The target was a DUF4279 domain-containing protein from Spirochaetales: MALKFHPQIILYGENIKPREWSYNNRNEFCFFSQSDEKGDWDQRFGRYRTLGRAVIDVYPGNNTRKSIEDIIKYYEKITEKGEEKLGIEKKEFILFIETETSLPSVTLDSKALALITSHFTELQISFIPASRKEV

The starting binder was a 120-residue nanobody: QVQLVETGGGLVQAGGSLRLSCAASGNFSDLNLMGWFRQAPGKQRELVAAINRDGFEGYADSVKGRFTISRDNTKGSVYLQMNSLKPEDTAVYYCAASSYTYPILLLRYWGRGTQVTVSS

Backbone model:
């Protein structure tokens, strides 16, 4: 039974421009799944945002260990001019692991760990049950 | 809760075109990522195309240049224009969507699928 890896990078900042970054950095492996900017209408809470929030994600069907490399390289390309210059005030790396087993075991090799730690001081891992198994 | 219903599948000759539609019902204002997956018999389900709320698109390599995804946020609908169809595109095509309320990008909503068959 194979684990499915869903890495995400979450970015926060008052002046971030994820829609512009996404448009200028189209990629076949990664995309912004959320691109909220200051002043956007927030439908969930019925108010205008005072802080931008962006989520970088991988394509939902390609959920292997390679996706960690893909998302980090995409982040590196987006931030090559510098995180502070882009208005990034906070960032998070979260690895969601979708599994059908009750006792999952996850191995991250030294290459994956080095990629993550080159940009993030913390790795958050969350296990989630697989849904719609019969398809 | 949201329900997704696909339409537009069918039988088509190689080189032909089909347009798939997916309509959301229920509280669809909460939908974020929407997309199309396909599964051929004996194969794993694979991403075909995805589009976020802002209209940014992503495609599998196998369909780039042939398929176009689009979206109507006011109707909660997503569409897949499939051109230059090949026999290897034969599969059940599923509409799927994520919730904006949950920060995890998991496709929580799935349609029942629509069959696309491309004859040589």
């Amino acid at each position: 039974m194979a684990l499915k890896f869903h890495p995400q990078i979450i970015l926060y900042g008052e002046n971030i421009k994820p829609r512009e970054w996404s448009y200028n950095n189209r990629n076949e492996f990664c995309f912004f799944s959320q691109s909220d900017e200051k002043g956007d209408w927030d439908q969930r809470f019925g108010r205008y945002r005072t802080l931008g929030r962006a989520v970088i994600d991988v394509y939902p069907g390609n959920n292997t260990r390679k996706s960690i490399e893909d998302i980090i390289k995409y982040y590196e390309k987006i931030t090559e001019k510098g995180e502070e210059k882009l208005g990034i005030e906070k960032k998070e790396f979260i690895l969601f692991i979708e599994t059908e087993t009750s006792l999952p075991s996850v191995t991250l090799d030294s290459k994956a760990l080095a990629l993550i730690t080159s940009h993030f001081t913390e790795l958050q891992i969350s296990f989630i049950p697989a849904s719609r198994k019969e398809v | 809760q949201v329900q997704l219903v696909e339409t537009g599948g069918g039988l088509v000759q190689a080189g032909g075109s089909l347009r798939l539609s997916c309509a959301a019902s229920g509280n669809f204002s909460d939908l974020n990522l929407m997309g199309w997956f396909r599964q051929a018999p004996g194969k794993q389900r694979e991403l075909v195309a995805a589009i976020n709320r802002d209209g940014f698109e992503g495609y599998a390599d196998s369909v780039k240049g042939r398929f176009t995804i689009s979206r109507d946020n006011t109707k909660g609908s997503v569409y897949l224009q499939m051109n230059s169809l090949k026999p290897e595109d034969t599969a059940v095509y599923y509409c799927a969507a994520s919730s904006y309320t949950y920060p995890i990008l998991l496709l929580r909503y799935w349609g029942r699928g629509t069959q696309v068959t491309v004859s040589s």

The site comprised target strands bearing Phe31, Ser33, Gln34, Asp36 and Phe96, and loops bearing Glu28, Arg44, Tyr59 and Pro60. Residues are numbered sequentially along each chain, not by an antibody scheme. All structures and binding outcomes were computed rather than measured. Each design was made from the best design so far, and its replacements, always in the binder, were carried forward only where stated.

## Design 1: D30W

Asp30, in CDR1, had no consistent target contact. Versus the starting design, the D30W variant was predicted to be the weaker binder. It could not be placed reliably on the target, a result the original contacts did not explain.

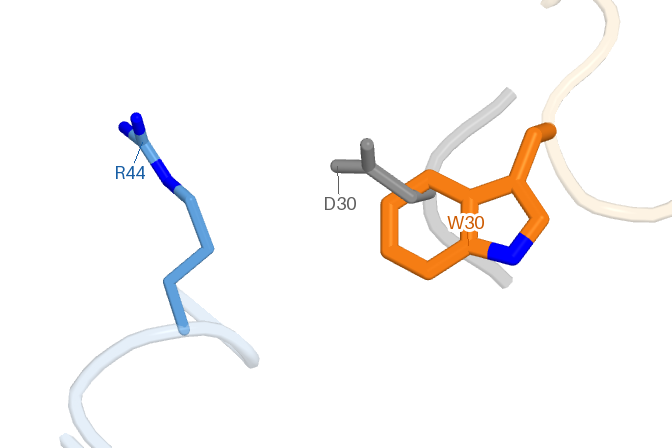
D30W beside target Arg44, with the old side chain gray, the new one orange and target residues blue. In every panel, a dashed line is a polar contact in that particular model; some don't hold up in repeat predictions, and the text doesn't count them.

## Design 2: D54L and Y100T

Asp54 in CDR2 rested against target Arg19, while Tyr100 in CDR3 lay against target Gln34 and hydrogen-bonded to Asp36. Predicted affinity after D54L and Y100T stood below that of the starting design. The binding mode was uncertain, and the two effects could not be separated.

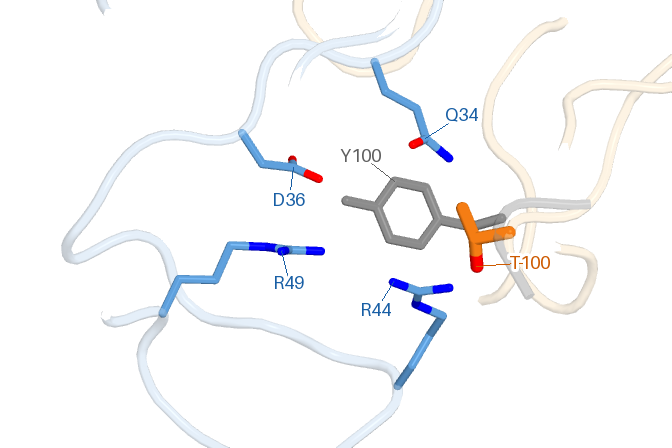
Y100T superimposed on the earlier pose, with target Gln34, Asp36, Arg44 and Arg49.

## Design 3: Y100H

Y100H alone changed the ring that met target Gln34 and Asp36. This binder was modelled to underperform the starting design. No dependable complex emerged; histidine, although aromatic, may be too short to reproduce tyrosine's hydrogen bond.

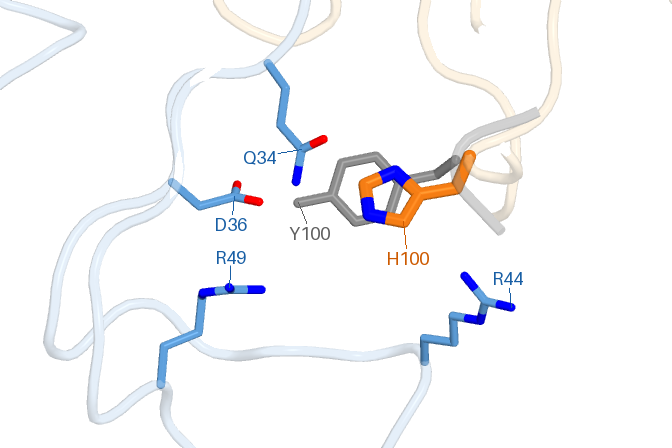
Y100H among target Gln34, Asp36, Arg44 and Arg49.

## Design 4: F56P and T101W

Phe56 in CDR2 contacted target Ser22 and Tyr23, and Thr101 in CDR3 grazed target Arg44. Together, F56P and T101W produced weaker predicted binding, with no trustworthy placement. Proline may have distorted CDR2, or tryptophan crowded the interface.

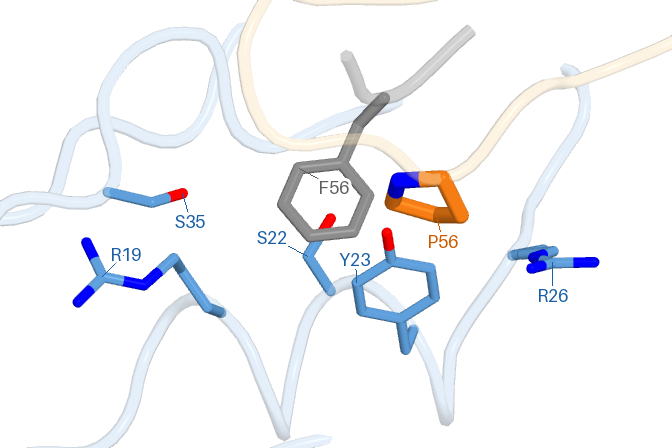
F56P near target Arg19, Ser22 and Tyr23.

## Design 5: Y59D and Y100E

The backbone of binder Tyr59, in CDR2, hydrogen-bonded to the target's own Tyr59, while binder Tyr100 engaged target Gln34 and Asp36. Against the starting design, the variant with Y59D and Y100E was expected to bind more weakly. Its orientation was unresolved. Repulsion between the new glutamate and target Asp36 was plausible, but was not tested alone.

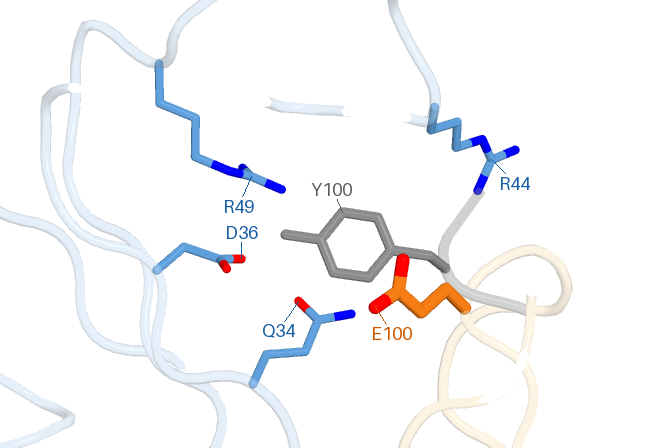
Y100E with target Gln34, Asp36, Arg44 and Arg49.

## Design 6: L33V and P103L

Leu33 in CDR1 sat against target Phe31, and Pro103 in CDR3 brushed target Gln8 and Arg53. Computed affinity after L33V and P103L fell below that of the starting design. No reliable arrangement was found, perhaps because valine has less reach or because the loop needed proline's rigidity.

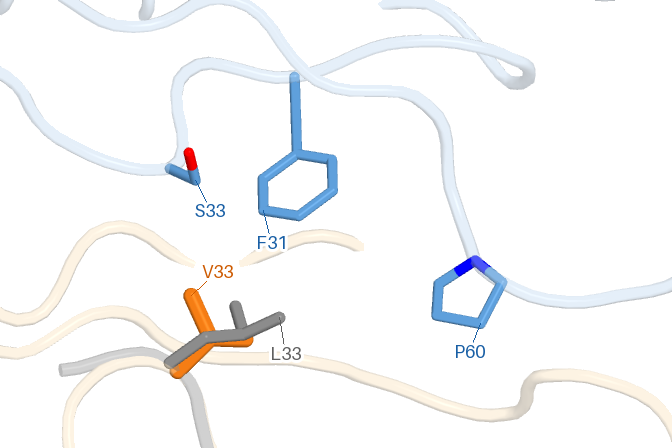
L33V beside target Phe31, Ser33 and Pro60.

## Design 7: N32F

Asn32 in CDR1 hydrogen-bonded to the backbone of target Ser33. The binder carrying N32F was predicted to underperform the starting design. Its position was uncertain, possibly because a phenyl ring adds bulk and cannot supply that bond.

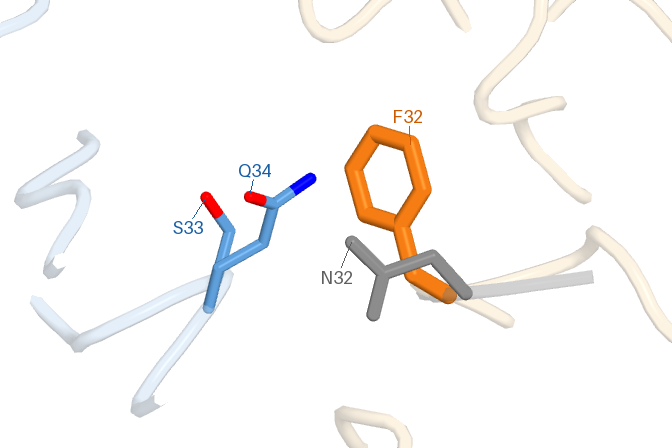
N32F beside target Ser33 and Gln34.

## Design 8: L105E

Leu105 in CDR3 made only glancing contact with target Gln8, Ser33 and Asp57. L105E produced weaker modelled binding and no well-defined complex. Placing a carboxylate near target Asp57 may have been unfavorable.

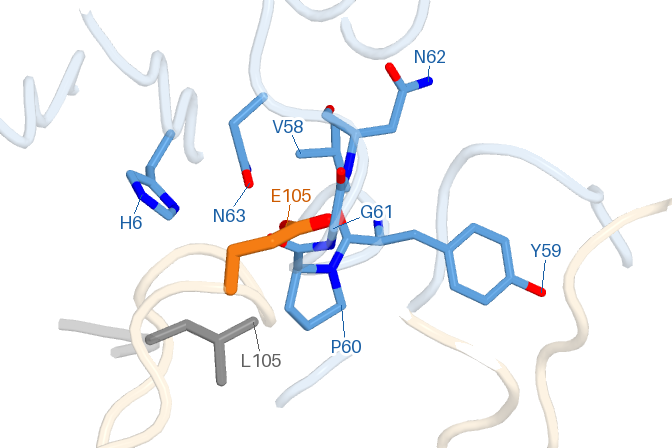
L105E superimposed on the earlier pose, near target His6, Tyr59 and Pro60.

## Design 9: G58V

Gly58 in CDR2 scarcely reached target Tyr59. Versus the starting design, the G58V variant was predicted to be much the stronger binder, and it became the best design so far.

Val58 packed against target Glu28 and Tyr59, and the nanobody shifted. Binder Leu33 gained contact with target Tyr59 as framework Leu47 lost it, and binder Phe56 reached target Asn27. Binder Asn52 exchanged its hydrogen bond to the target's Phe32 backbone for one to target Tyr59, while framework Asp61 no longer lay close to the like-charged target Glu28. Valine probably filled space that glycine left empty, although the wider rearrangement may also have contributed.

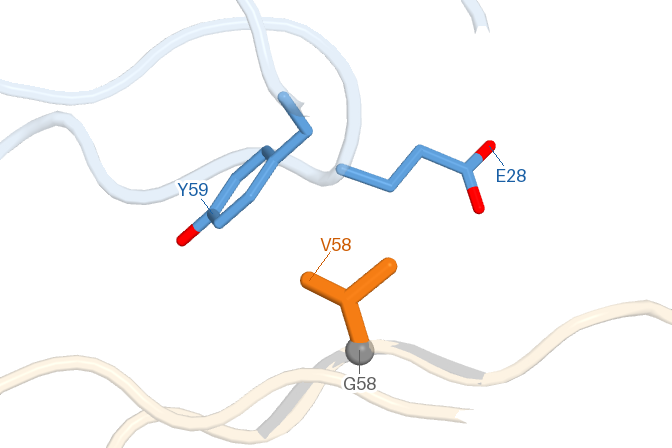
G58V with target Glu28 and Tyr59, the old binder superimposed on the new pose.

## Design 10: Y102W and L105Q

In the G58V design, CDR3 residues Tyr102 and Leu105 lay against target Arg44 and Ile128, respectively. Predicted affinity after Y102W and L105Q stood far below that of the best design so far. The variant had no dependable placement; either the larger ring or the loss of a hydrophobic contact could have been responsible.

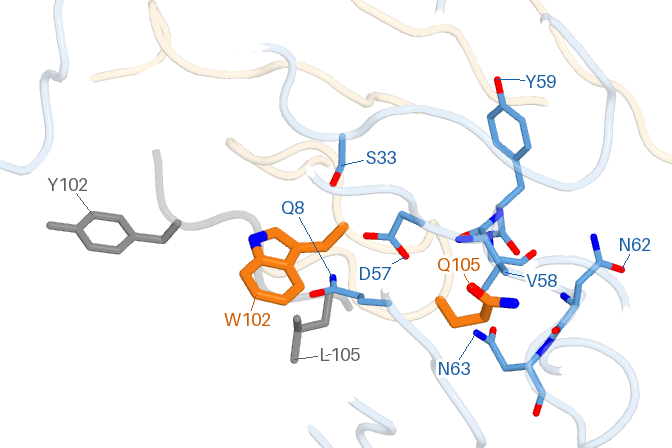
L105Q and Y102W superimposed on the earlier pose, with target Gln8, Ser33, Asp57 and Tyr59.

## Design 11: Y102K

Y102K removed the ring resting on target Arg44. This binder was computed to underperform the best design so far by a wide margin. Lys102 found no stable partner, the nanobody moved, and hydrogen bonds from binder Asn52 to target Tyr59 and from the binder's Pro103 backbone to target Gln8 disappeared. An aromatic face likely suited arginine better than another positive charge did.

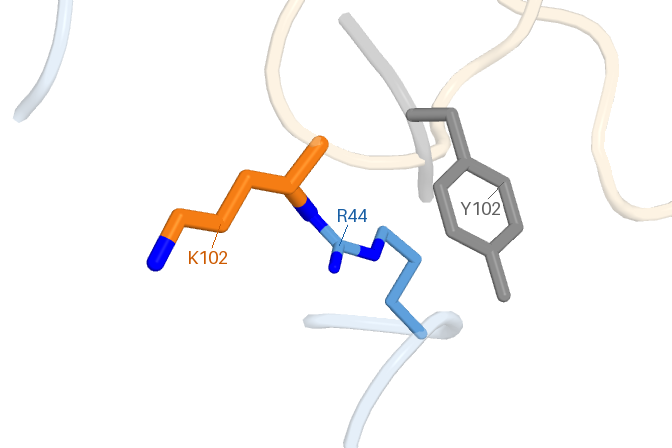
Y102K beside target Arg44, the old binder superimposed on the new pose.

## Design 12: Y100T

Binder Tyr100 now packed against target Gln34 and Asp36, hydrogen-bonding to Asp36 and the Ser35 backbone. Y100T alone produced much weaker predicted binding. In a shifted pose, threonine only skimmed target Ser33 and Gln34, and binder Thr101 lost its packing with target Arg44. A hydroxyl apparently did not suffice without the ring's length and surface.

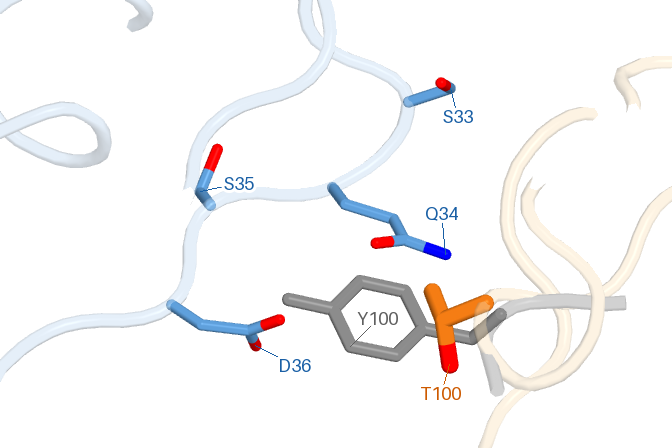
Y100T along target Ser33, Gln34, Ser35 and Asp36.

## Design 13: N32Y and L105S

Binder Asn32 still bonded to the target's Ser33 backbone, and binder Leu105 contacted target Ile128. Versus the best design so far, the variant with N32Y and L105S was expected to be far weaker. No credible complex was obtained, which could reflect loss of the amide, the hydrophobic side chain or both.

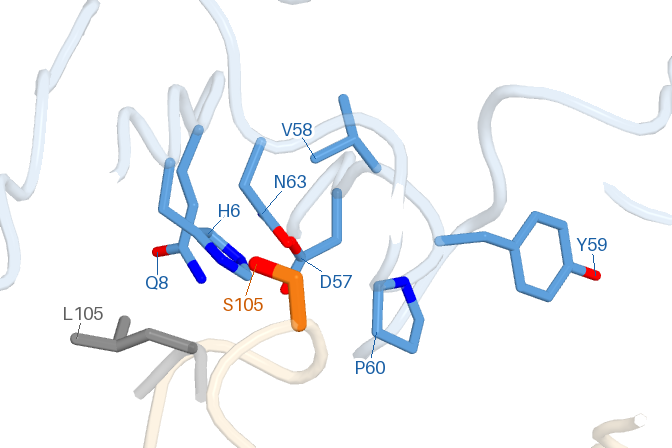
L105S superimposed on the earlier pose, near target His6, Gln8 and Asp57.

## Design 14: F56Y and I104M

Binder Phe56 lay against target Arg26 and Asn27, while Ile104 in CDR3 only brushed target Gln8. Modelled affinity after F56Y and I104M stood above that of the best design so far, and both replacements were carried forward with G58V.

Tyr56 kept the same partners, whereas Met104 settled against target Phe96. Binder Tyr100 and Pro103 gained packing with target Ser33 and Val55, respectively. Flexible methionine may have fitted the aromatic surface better than branched isoleucine, but neither replacement could be credited alone.

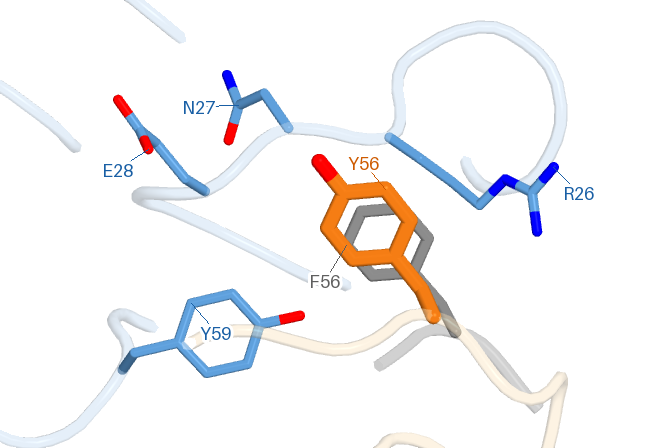
F56Y with target Arg26, Asn27, Glu28 and Tyr59.

## Design 15: T101Y

Binder Thr101 rested against target Gln43 and Arg44. The binder carrying T101Y was predicted to underperform the best design so far. Tyr101 kept both contacts and added a hydrogen bond to target Gln43, but binder Tyr100 lost its packing with target Ser33. Disturbing that neighbor may have outweighed the new bond.

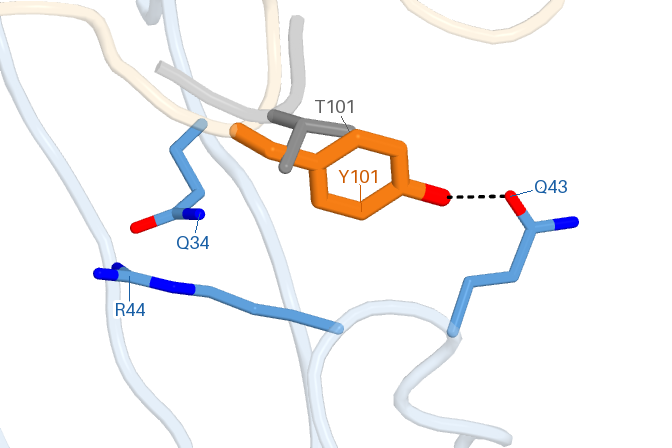
T101Y beside target Gln34, Gln43 and Arg44.

## Design 16: N32L and Y102G

Binder Asn32 bonded to the target's Ser33 backbone, and binder Tyr102 lay on target Arg44. N32L and Y102G together produced far weaker computed binding. The geometry was unresolved, plausibly because both the hydrogen-bonding amide and the ring were gone.

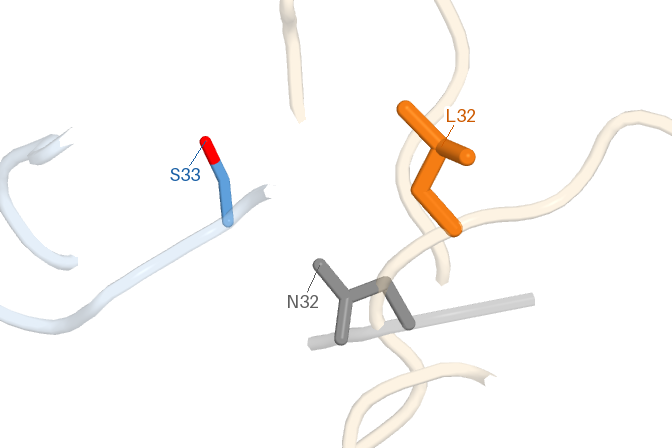
N32L beside target Ser33.

## Design 17: R108G

Arg108 in CDR3 had no persistent target contact. Versus the best design so far, the R108G variant was predicted to be much the weaker binder. Gly108 had no steady contact either, yet the pose changed: binder Asn52 lost its bond to target Tyr59, and binder Tyr56 and Tyr100 lost packing with target Asn27 and Ser33, respectively. Direct contacts did not explain this; glycine may have loosened CDR3.

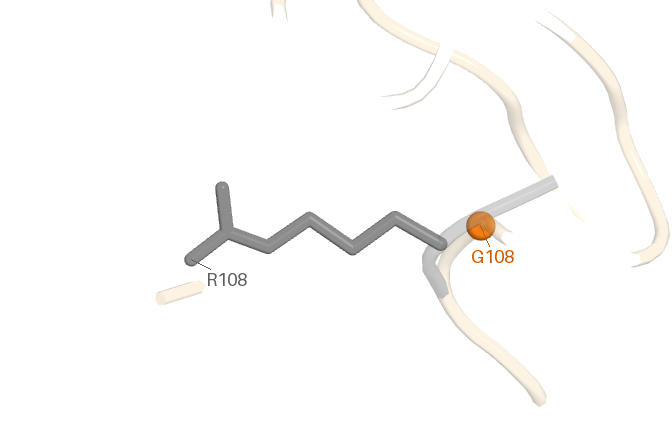
R108G with the old binder superimposed on the new pose and no target residue close enough to draw.

## The final design

The best design overall carried F56Y, G58V and I104M: QVQLVETGGGLVQAGGSLRLSCAASGNFSDLNLMGWFRQAPGKQRELVAAINRDGYEVYADSVKGRFTISRDNTKGSVYLQMNSLKPEDTAVYYCAASSYTYPMLLLRYWGRGTQVTVSS

It had a confidently modelled interface and was predicted to bind far more strongly than the starting nanobody.

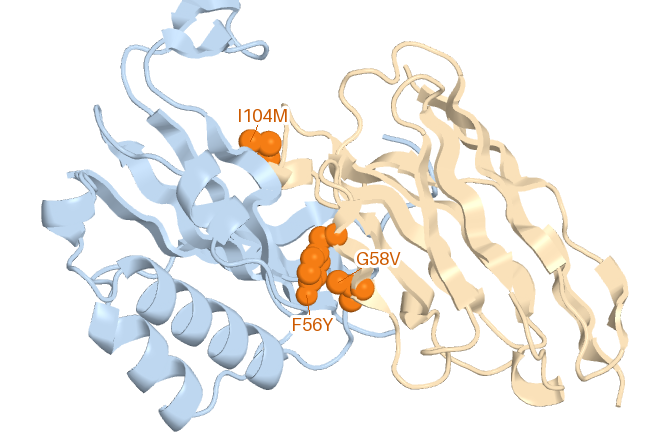
The final complex, with the target pale blue, the binder pale orange and the replaced side chains as orange spheres.

In CDR2, the predictions favored a compact hydrophobic side chain at position 58 against target Glu28 and Tyr59, and an aromatic one at 56 against target Arg26 and Asn27. Binder Asn52 hydrogen-bonded to target Tyr59, while binder Asp54 and Lys64 formed salt bridges with target Arg26 and Glu28, respectively. In CDR1, the favored design kept a small amide at 32 for the target's Ser33 backbone and leucine at 33 for target Phe31.

In CDR3, the predictions favored tyrosine at 100 along target Ser33 to Asp36, a small residue at 101, and tyrosine at 102 against target Arg44. Hydrophobic binder residues Met104 and Leu106 covered target Phe96, although neither was tested alone. The predictions argued against shortening binder Tyr100, placing bulky aromatics at 30, 32 or 101, and introducing lysine at 102, glutamate at 105 or glycine at 108, even where the original residue hardly met the target.